The target is thioredoxin from Dikarya.

Target sequence: MPVKAITSFEEFQKIINSGKPVVIDFWATWCGPCRVISPIFEKFSALEQYAGVEFYKVDVDEQPEIAQEVAVRAMPTFTLFKDGAKIKDLVGADPRGLEALVTSAAAL

Starting minibinder sequence: SQRELLRRLQEAIYEWSSGDDEEVYRRLDEILGRRISPRFREAAERLRRIFEERPVGGIGRALEELERIIEEEEQ

Predicted complex (target, then binder):
């Protein structure tokens, strides 16, 4: 399933409270490492083993209120949410760490 | 020049990752230590504050503002 952009704070609140595990890619156009890791995140989103996980992305420049609420301090950041709560995050372009994060999400 | 200074800052930000922001601060210090227009200085100071206070939202707009100031001053 393709990674969908979150385009409002209200949408963000609904998504993280959906009852499913949600992983969000916080990215920006000025972030070189984001451009390298985001395709890998897209690849995971299409894998059948992760079908129970919802995958989203947030452009931190377009959605600064979301980035502030989540307290994104460095780029890229991937955050796992469940039932409105931040469970875990990964900071930095780390493909193995990202795989581990998504696998953790699938176990929820 | 302001354009060359901005280009070096943009390169540092493009390569920036968590735990490696020394080059970004170095380029900001270089800009703020030069003879630059008051508008460019104010915008660079705003960008520096974004990096110090962190949220990362706003970096893109601050970079666009620096570019726009250069363009307006060159017109």
């Amino acid at each position: 399933m393709p990674v969908k952009a979150i385009t409002s704070f209200e949408e963000f609140q609904k998504i993280i409270n959906s009852g499913k595990p949600v992983v969000i890619d916080f990215w920006a156009t000025w972030c070189g490492p984001c451009r390298v890791i985001s395709p890998i995140f897209e690849k995971f989103s299409a894998l059948e083993q992760y079908a129970g996980v919802e995958f989203y992305k947030v452009d931190v420049d377009e959605q600064p209120e979301i980035a502030q609420e989540v307290a994104v301090r460095a780029m890229p950041t991937f955050t796992l949410f469940k039932d409105g709560a931040k469970i875990k995050d990964l900071v930095g372009a780390d493909p193995r760490g990202l795989e581990a994060l998504v696998t953790s999400a699938a176990a929820l | 020049s302001q354009r060359e200074l901005l280009r070096r800052l943009q390169e540092a930000i493009y390569e920036w990752s968590s735990g490696d922001d020394e080059e970004v601060y170095r380029r900001l210090d270089e800009i703020l230590g030069r003879r630059i227009s008051p508008r460019f200085r104010e915008a660079a100071e705003r960008l520096r504050r974004i990096f110090e206070e962190r949220p990362v939202g706003g970096i893109g707009r601050a970079l666009e503002e620096l570019e726009r100031i250069i363009e307006e001053e060159e017109q």

Every structure and outcome here reflects a prediction model's view of the interface rather than a laboratory measurement.

## Mutant 1

Does glutamate in place of the binder's Arg7 improve binding to the target?

No, it is predicted to be roughly neutral. Neither side chain at this helix 1 position keeps in contact with the target, which may be why reversing the charge matters little. The starting design remains the current lead.

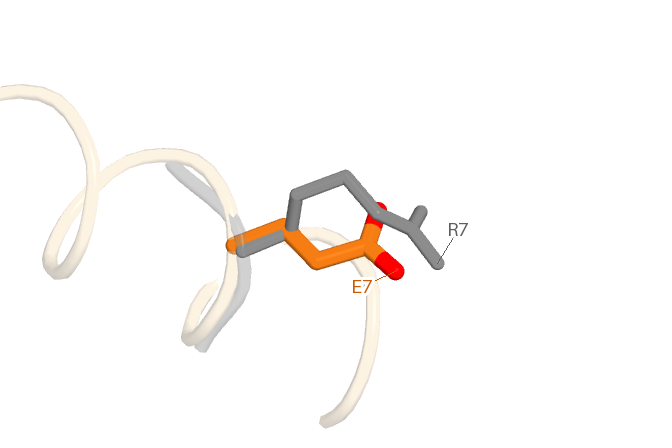
Glutamate in place of Arg7, with the old side chain gray and the new one orange; target residues, otherwise blue, are too distant to appear. Each close-up shows one of several predicted models, with close polar atoms joined by dashes; the description keeps to bonds found in a majority of the models.

## Mutant 2

What do aspartate in place of Glu53, threonine in place of Val56 and valine in place of Ile59 do to binding?

They weaken predicted binding and are dropped. In the current lead, Glu53 in helix 3 grazes target Arg73. In helix 4, Val56 nestles among target Trp30, Val60, Val72, Arg73 and Met75, while Ile59 rests on Trp30. The mutant cannot be placed reliably. Poorer hydrophobic packing is plausible, but no single edit can be blamed.

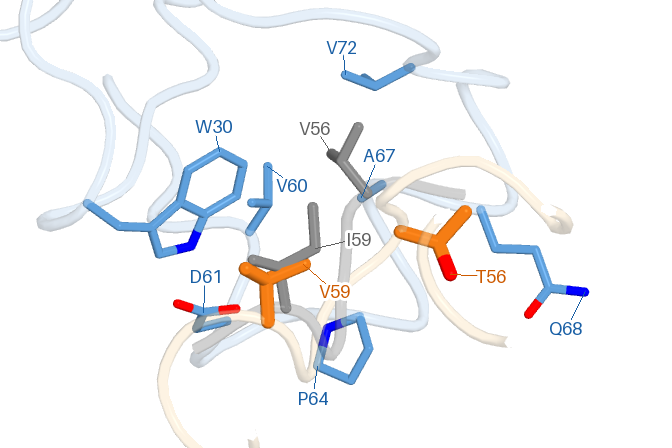
Threonine in place of Val56 and valine in place of Ile59, with target residues including Trp30, Val60 and Val72.

## Mutant 3

What happens to binding if we go with arginine in place of Gly58?

It is predicted to improve, and this mutant becomes the current lead. The backbone of Gly58, in helix 4, hydrogen-bonds to target Asp61, whereas arginine has no lasting partner, so the contacts don't explain the gain. Arginine may steady the helix better than flexible glycine.

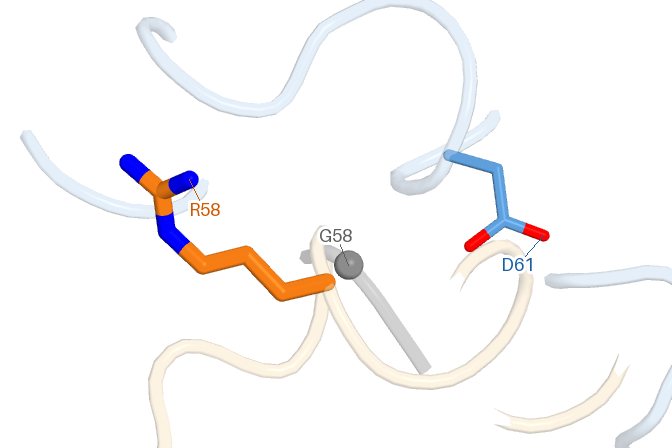
Arginine in place of Gly58, with target Asp61.

## Mutant 4

Could methionine in place of Trp16 and alanine in place of Ser17 boost affinity for the target?

No, predicted binding falls sharply, and neither edit is kept. In the current lead, these loop residues both meet the target: Trp16 lies against Trp30, Ala74 and Met75, and Ser17 against Pro33. No dependable arrangement emerges for the mutant. Losing the broad indole ring may be costly, though the edits are not separated.

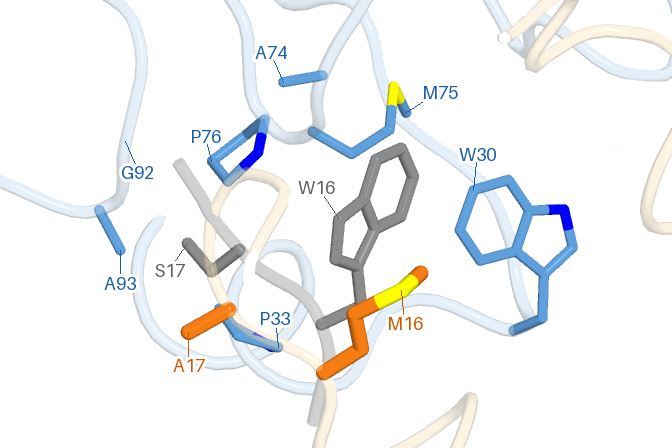
Methionine in place of Trp16 and alanine in place of Ser17, near target Trp30, Pro33, Ala74 and Met75.

## Mutant 5

Is the mutant with methionine in place of Arg54 and threonine in place of Ile59 a stronger or weaker binder than the current lead?

Much weaker, as modelled, so the lead stands. Loop residue Arg54 leans on target Arg73 and hydrogen-bonds to its backbone despite their like charges, while Ile59 contacts target Trp30. The mutant's position is uncertain. Losing a hydrogen-bond donor, adding polarity beside Trp30, or both could be responsible.

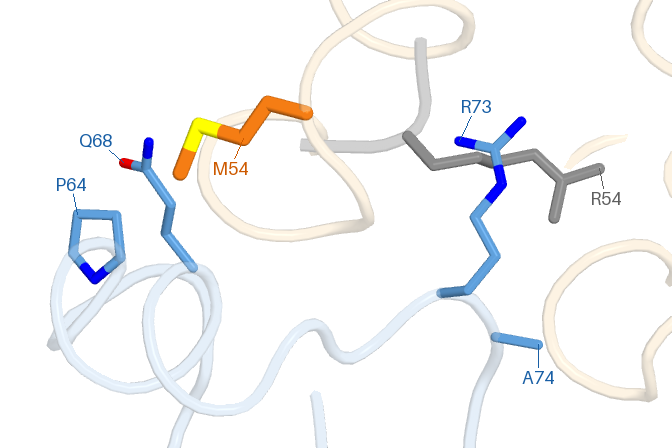
Methionine in place of Arg54, with target Pro64, Gln68, Arg73 and Ala74.

## Mutant 6

Does phenylalanine in place of Tyr14 raise, lower or preserve binding?

It preserves predicted binding, and the current lead is unchanged. This helix 1 residue keeps its backbone hydrogen bond to target Gly32 and still lies against Gly32 and Arg35, though no longer Cys31. The tyrosine hydroxyl appears dispensable.

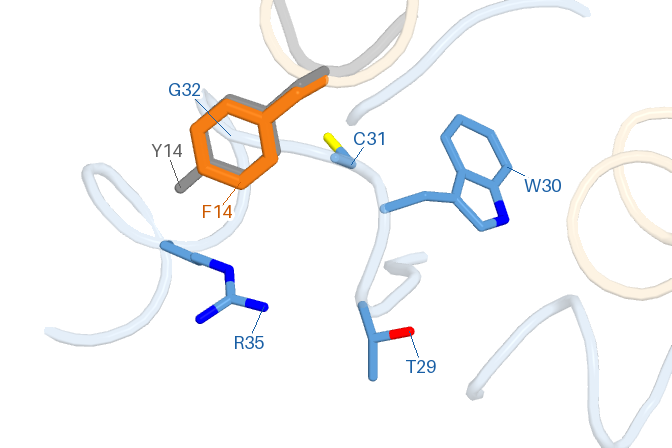
Phenylalanine in place of Tyr14, near target Cys31, Gly32 and Arg35.

## Mutant 7

Do isoleucine in place of Ser17, methionine in place of Gly19 and valine in place of Leu63 improve binding?

No, they make computed binding far worse and are discarded. Beforehand, loop residues Ser17 and Gly19 respectively contact target Pro33 and brush Ala74, while Leu63 in helix 4 meets target Trp30. Afterward, the model cannot settle on a complex. A crowded loop or a shorter reach toward Trp30 might contribute.

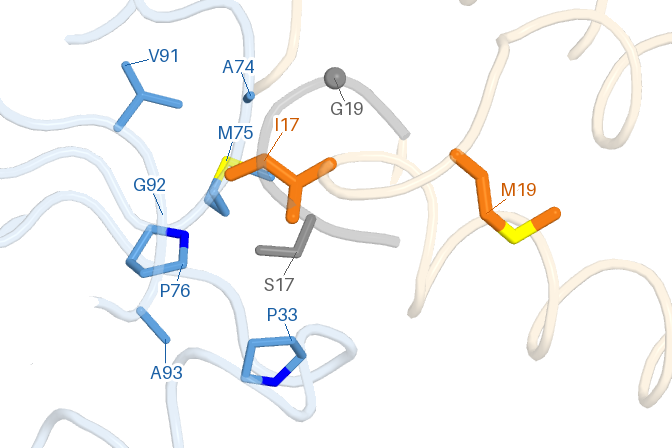
Isoleucine in place of Ser17 and methionine in place of Gly19, near target Pro33, Ala74 and Met75.

## Mutant 8

What do glycine in place of Ser17, alanine in place of Gly57 and tyrosine in place of Ile59 do to binding?

They greatly weaken it in the prediction, so none carries forward. In the current lead, Ser17 meets target Pro33, Gly57 in helix 4 skims target Val60, Asp61 and Pro64, and Ile59 meets target Trp30. With no trustworthy placement for the mutant, a looser loop and excess bulk on helix 4 are only possibilities.

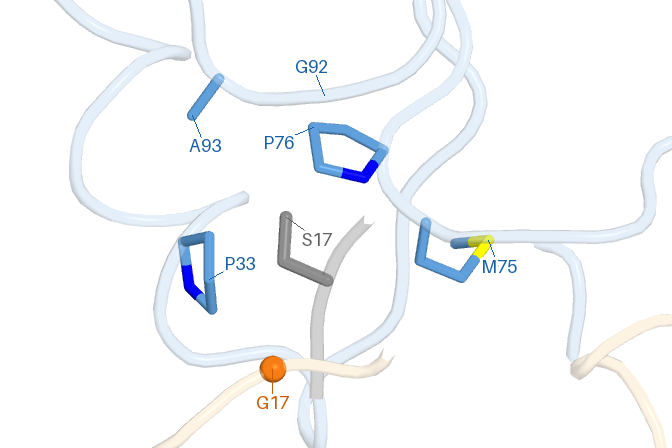
Glycine in place of Ser17, overlaid on the earlier design's pose, near target Pro33, Met75 and Gly92.

## Mutant 9

What happens to binding with valine in place of Trp16 and leucine in place of Ile59?

It is predicted to get much weaker, and the current lead stays. Both original residues touch target Trp30, with Trp16 also reaching Ala74 and Met75; the mutant's contacts are unresolved. A second large loss without Trp16 suggests its ring matters, although each came with another edit.

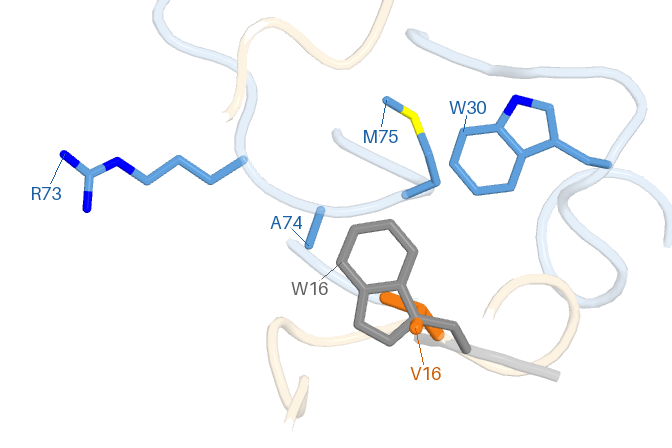
Valine in place of Trp16, with target Trp30, Arg73, Ala74 and Met75.

## Mutant 10

Could aspartate in place of Arg54 boost affinity?

No, it is expected to reduce binding severely and is rejected. An acid near target Arg73 looks attractive, yet the mutant has no convincing bound arrangement. Short aspartate probably cannot reproduce arginine's packing, and its side chain cannot donate the hydrogen bond to the Arg73 backbone.

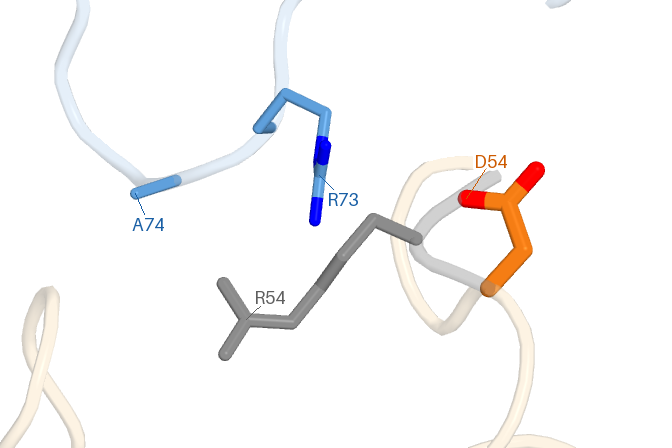
Aspartate in place of Arg54, with target Arg73 and Ala74.

## Mutant 11

Is the binder stronger or weaker with phenylalanine in place of Glu15, threonine in place of Val56 and asparagine in place of Gly57?

Far weaker, by prediction, so the current lead holds. Position 15 in helix 1 only brushes target Pro33 either way. Thr56 trades packing against target Val60 and Val72 for a hydrogen bond to the Val72 backbone, while Asn57 presses on target Val60, Pro64 and Ala67. Binder Trp16 loses target Met75, and binder Gly60 loses its backbone hydrogen bond to Asp61. Polar groups may suit this largely nonpolar patch poorly.

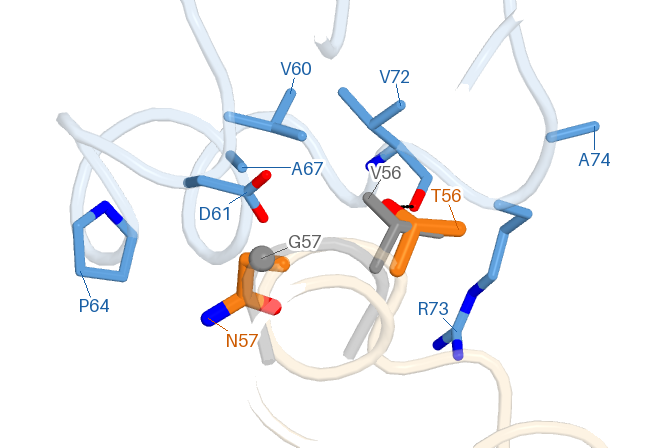
Threonine in place of Val56 and asparagine in place of Gly57, near target Val60, Pro64, Ala67 and Val72.

## Mutant 12

Do phenylalanine in place of Tyr14, proline in place of Ser18 and proline in place of Glu23 raise, lower or preserve binding?

They raise predicted binding, and all three enter the current lead. Loop position 18 exchanges a backbone hydrogen bond with target Met75 for packing against Ala74, Met75, Val91 and Gly92, although binder Trp16 loses Met75. Phe14 keeps tyrosine's contacts, and position 23 in helix 2 stays off the interface. Pro18 is a plausible contributor, but it is not tested alone.

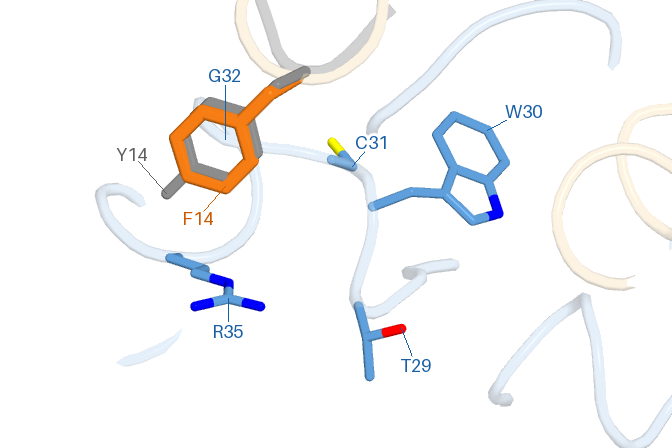
Phenylalanine in place of Tyr14, beside target Trp30, Cys31, Gly32 and Arg35.

## Mutant 13

Do tyrosine in place of Phe14, alanine in place of Pro18 and proline in place of Val56 improve binding?

No, modelled binding is far worse, and the edits are dropped. Tyr14 gains target Trp30 but loses Arg35, Ala18 only grazes the patch proline covered, and Pro56 shifts from target Val60, Val72 and Arg73 to Ala67 and Gln68. Binder Gly60 and Leu63 also lose their contacts with target Asp61 and Trp30, suggesting that helix 4 is displaced.

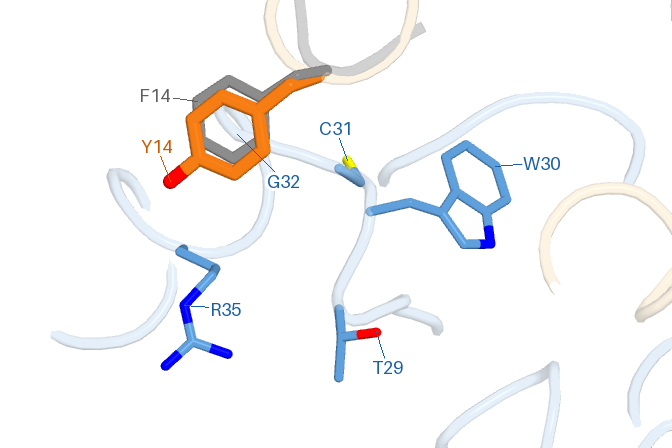
Tyrosine in place of Phe14, near target Trp30, Cys31 and Gly32.

## Mutant 14

What does arginine in place of Glu45 do to binding?

Nothing notable; predicted binding holds steady, and the current lead is retained. This helix 3 position does not engage the target with either charge, which probably explains its tolerance.

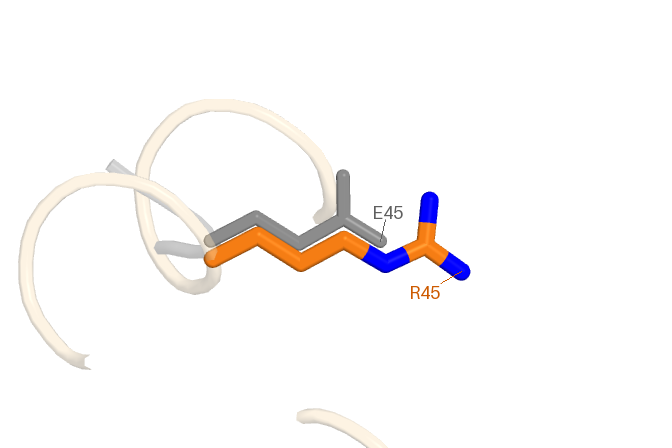
Arginine in place of Glu45, with no target residue near enough to draw.

## Mutant 15

What happens to binding if we choose glutamate in place of Ser17 and glutamate in place of Pro55?

It improves greatly in the prediction, making this mutant the current lead. Neither loop position holds a steady contact beforehand, and afterward Glu17 merely brushes target Pro33. Elsewhere, binder Phe14 and Val56 gain contact with target Trp30, and the backbone of binder Glu53 hydrogen-bonds to target Arg73, while Arg54 loses its hydrogen bond there. The benefit may therefore be indirect, through loops that seat their neighbours better.

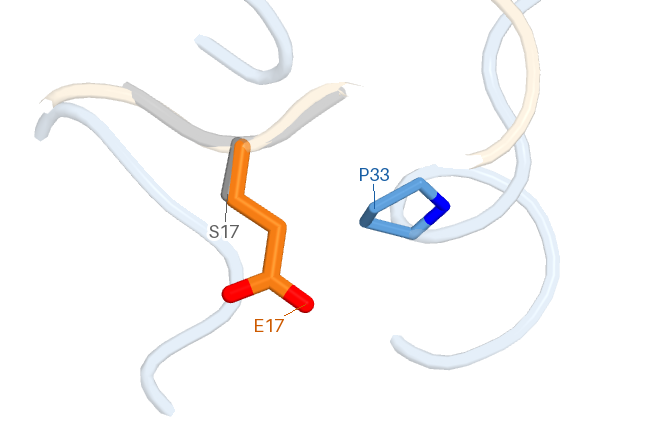
Glutamate in place of Ser17, with target Pro33.

## Mutant 16

Could valine in place of Phe14 and methionine in place of Ile59 boost affinity?

No, predicted binding drops steeply, and neither is kept. Val14 retains the backbone hydrogen bond to target Gly32 but loses the ring's packing against Trp30, Cys31, Gly32 and Arg35. Met59 still meets target Trp30, while binder Pro18 loses target Met75. The missing ring seems the likelier cause.

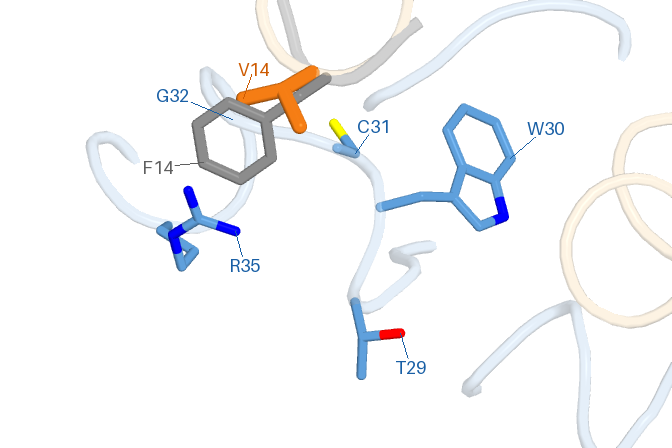
Valine in place of Phe14, near target Trp30, Cys31, Gly32 and Arg35.

## Mutant 17

Is the mutant with valine in place of Ala44 stronger or weaker than the current lead?

Neither; its computed binding is about on par, so the lead stays. Both residues sit off the interface in helix 3, which apparently accommodates the extra bulk.

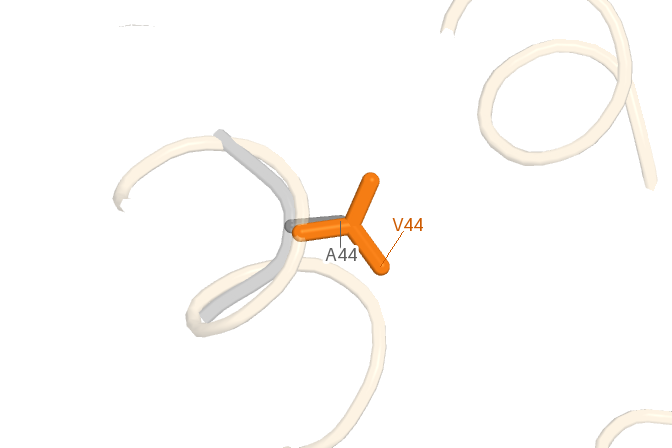
Valine in place of Ala44, with no target residue within drawing range.

## Mutant 18

Do arginine in place of Glu4 and arginine in place of Glu45 raise, lower or preserve binding?

They preserve it, as modelled, and are not adopted. These positions in helices 1 and 3 form no persistent target contacts before or after, so charge there seems to matter little.

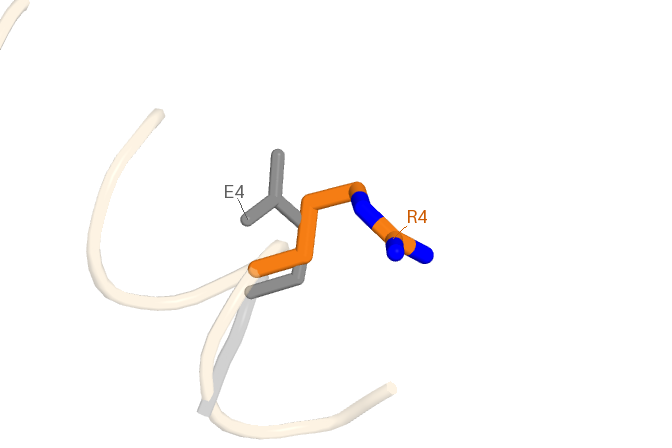
Arginine in place of Glu4, with no target residue close enough to show.

## Mutant 19

Does methionine in place of Ile59 improve binding to the target?

No, it is predicted to be roughly neutral, leaving the current lead unchanged. Nonpolar methionine maintains the contact with target Trp30, although binder Pro18 again loses target Met75. This points to valine in place of Phe14 as the main problem in mutant 16.

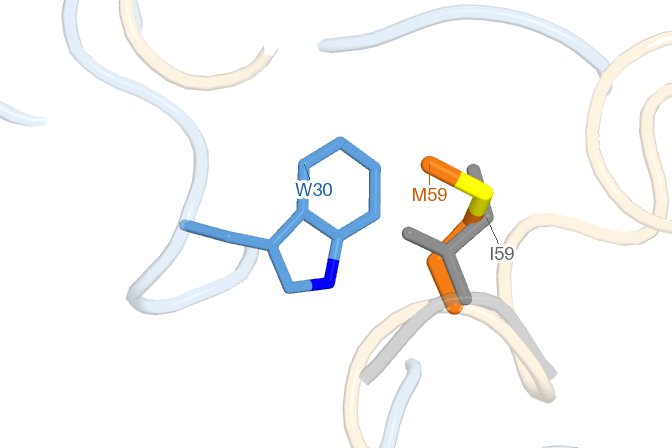
Methionine in place of Ile59, with target Trp30.

## What this target wants

The best design is mutant 15, predicted to bind far better than the start. It carries Phe14, Glu17, Pro18, Pro23, Glu55 and Arg58.

Final sequence: SQRELLRRLQEAIFEWEPGDDEPVYRRLDEILGRRISPRFREAAERLRRIFEEREVGRIGRALEELERIIEEEEQ

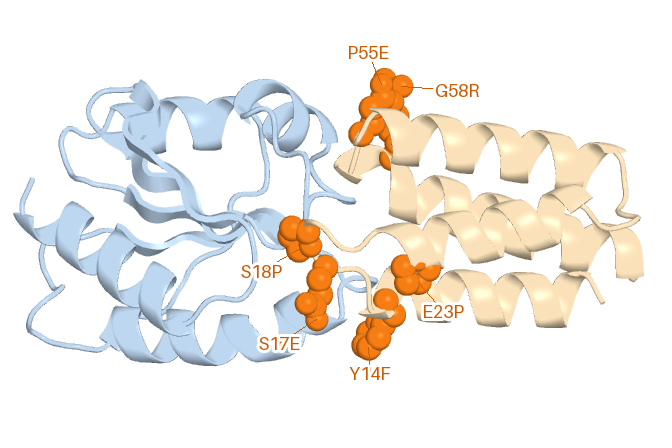
The final complex, with the target pale blue, the binder pale orange and side chains that differ from the start as orange spheres.

The predictions favor surrounding target Trp30 with nonpolar side chains: binder Ile13, Phe14, Trp16, Val56, Ile59 and Leu63. Position 14 does best with an aromatic ring, alongside its backbone hydrogen bond to target Gly32, and position 59 accepts isoleucine or methionine. Binder Pro18 covers target Ala74, Met75, Val91 and Gly92. Long Arg54 lies against target Arg73, while the backbones of binder Glu53 and Gly60 hydrogen-bond to target Arg73 and Asp61, respectively. Arg58 and the pair Glu17 and Glu55 are also favored, despite little direct contact.

The predictions argue against valine at position 14 and aspartate at 54. On the less certain evidence of combined edits, they also disfavor shrinking Trp16 or putting threonine or proline in place of Val56.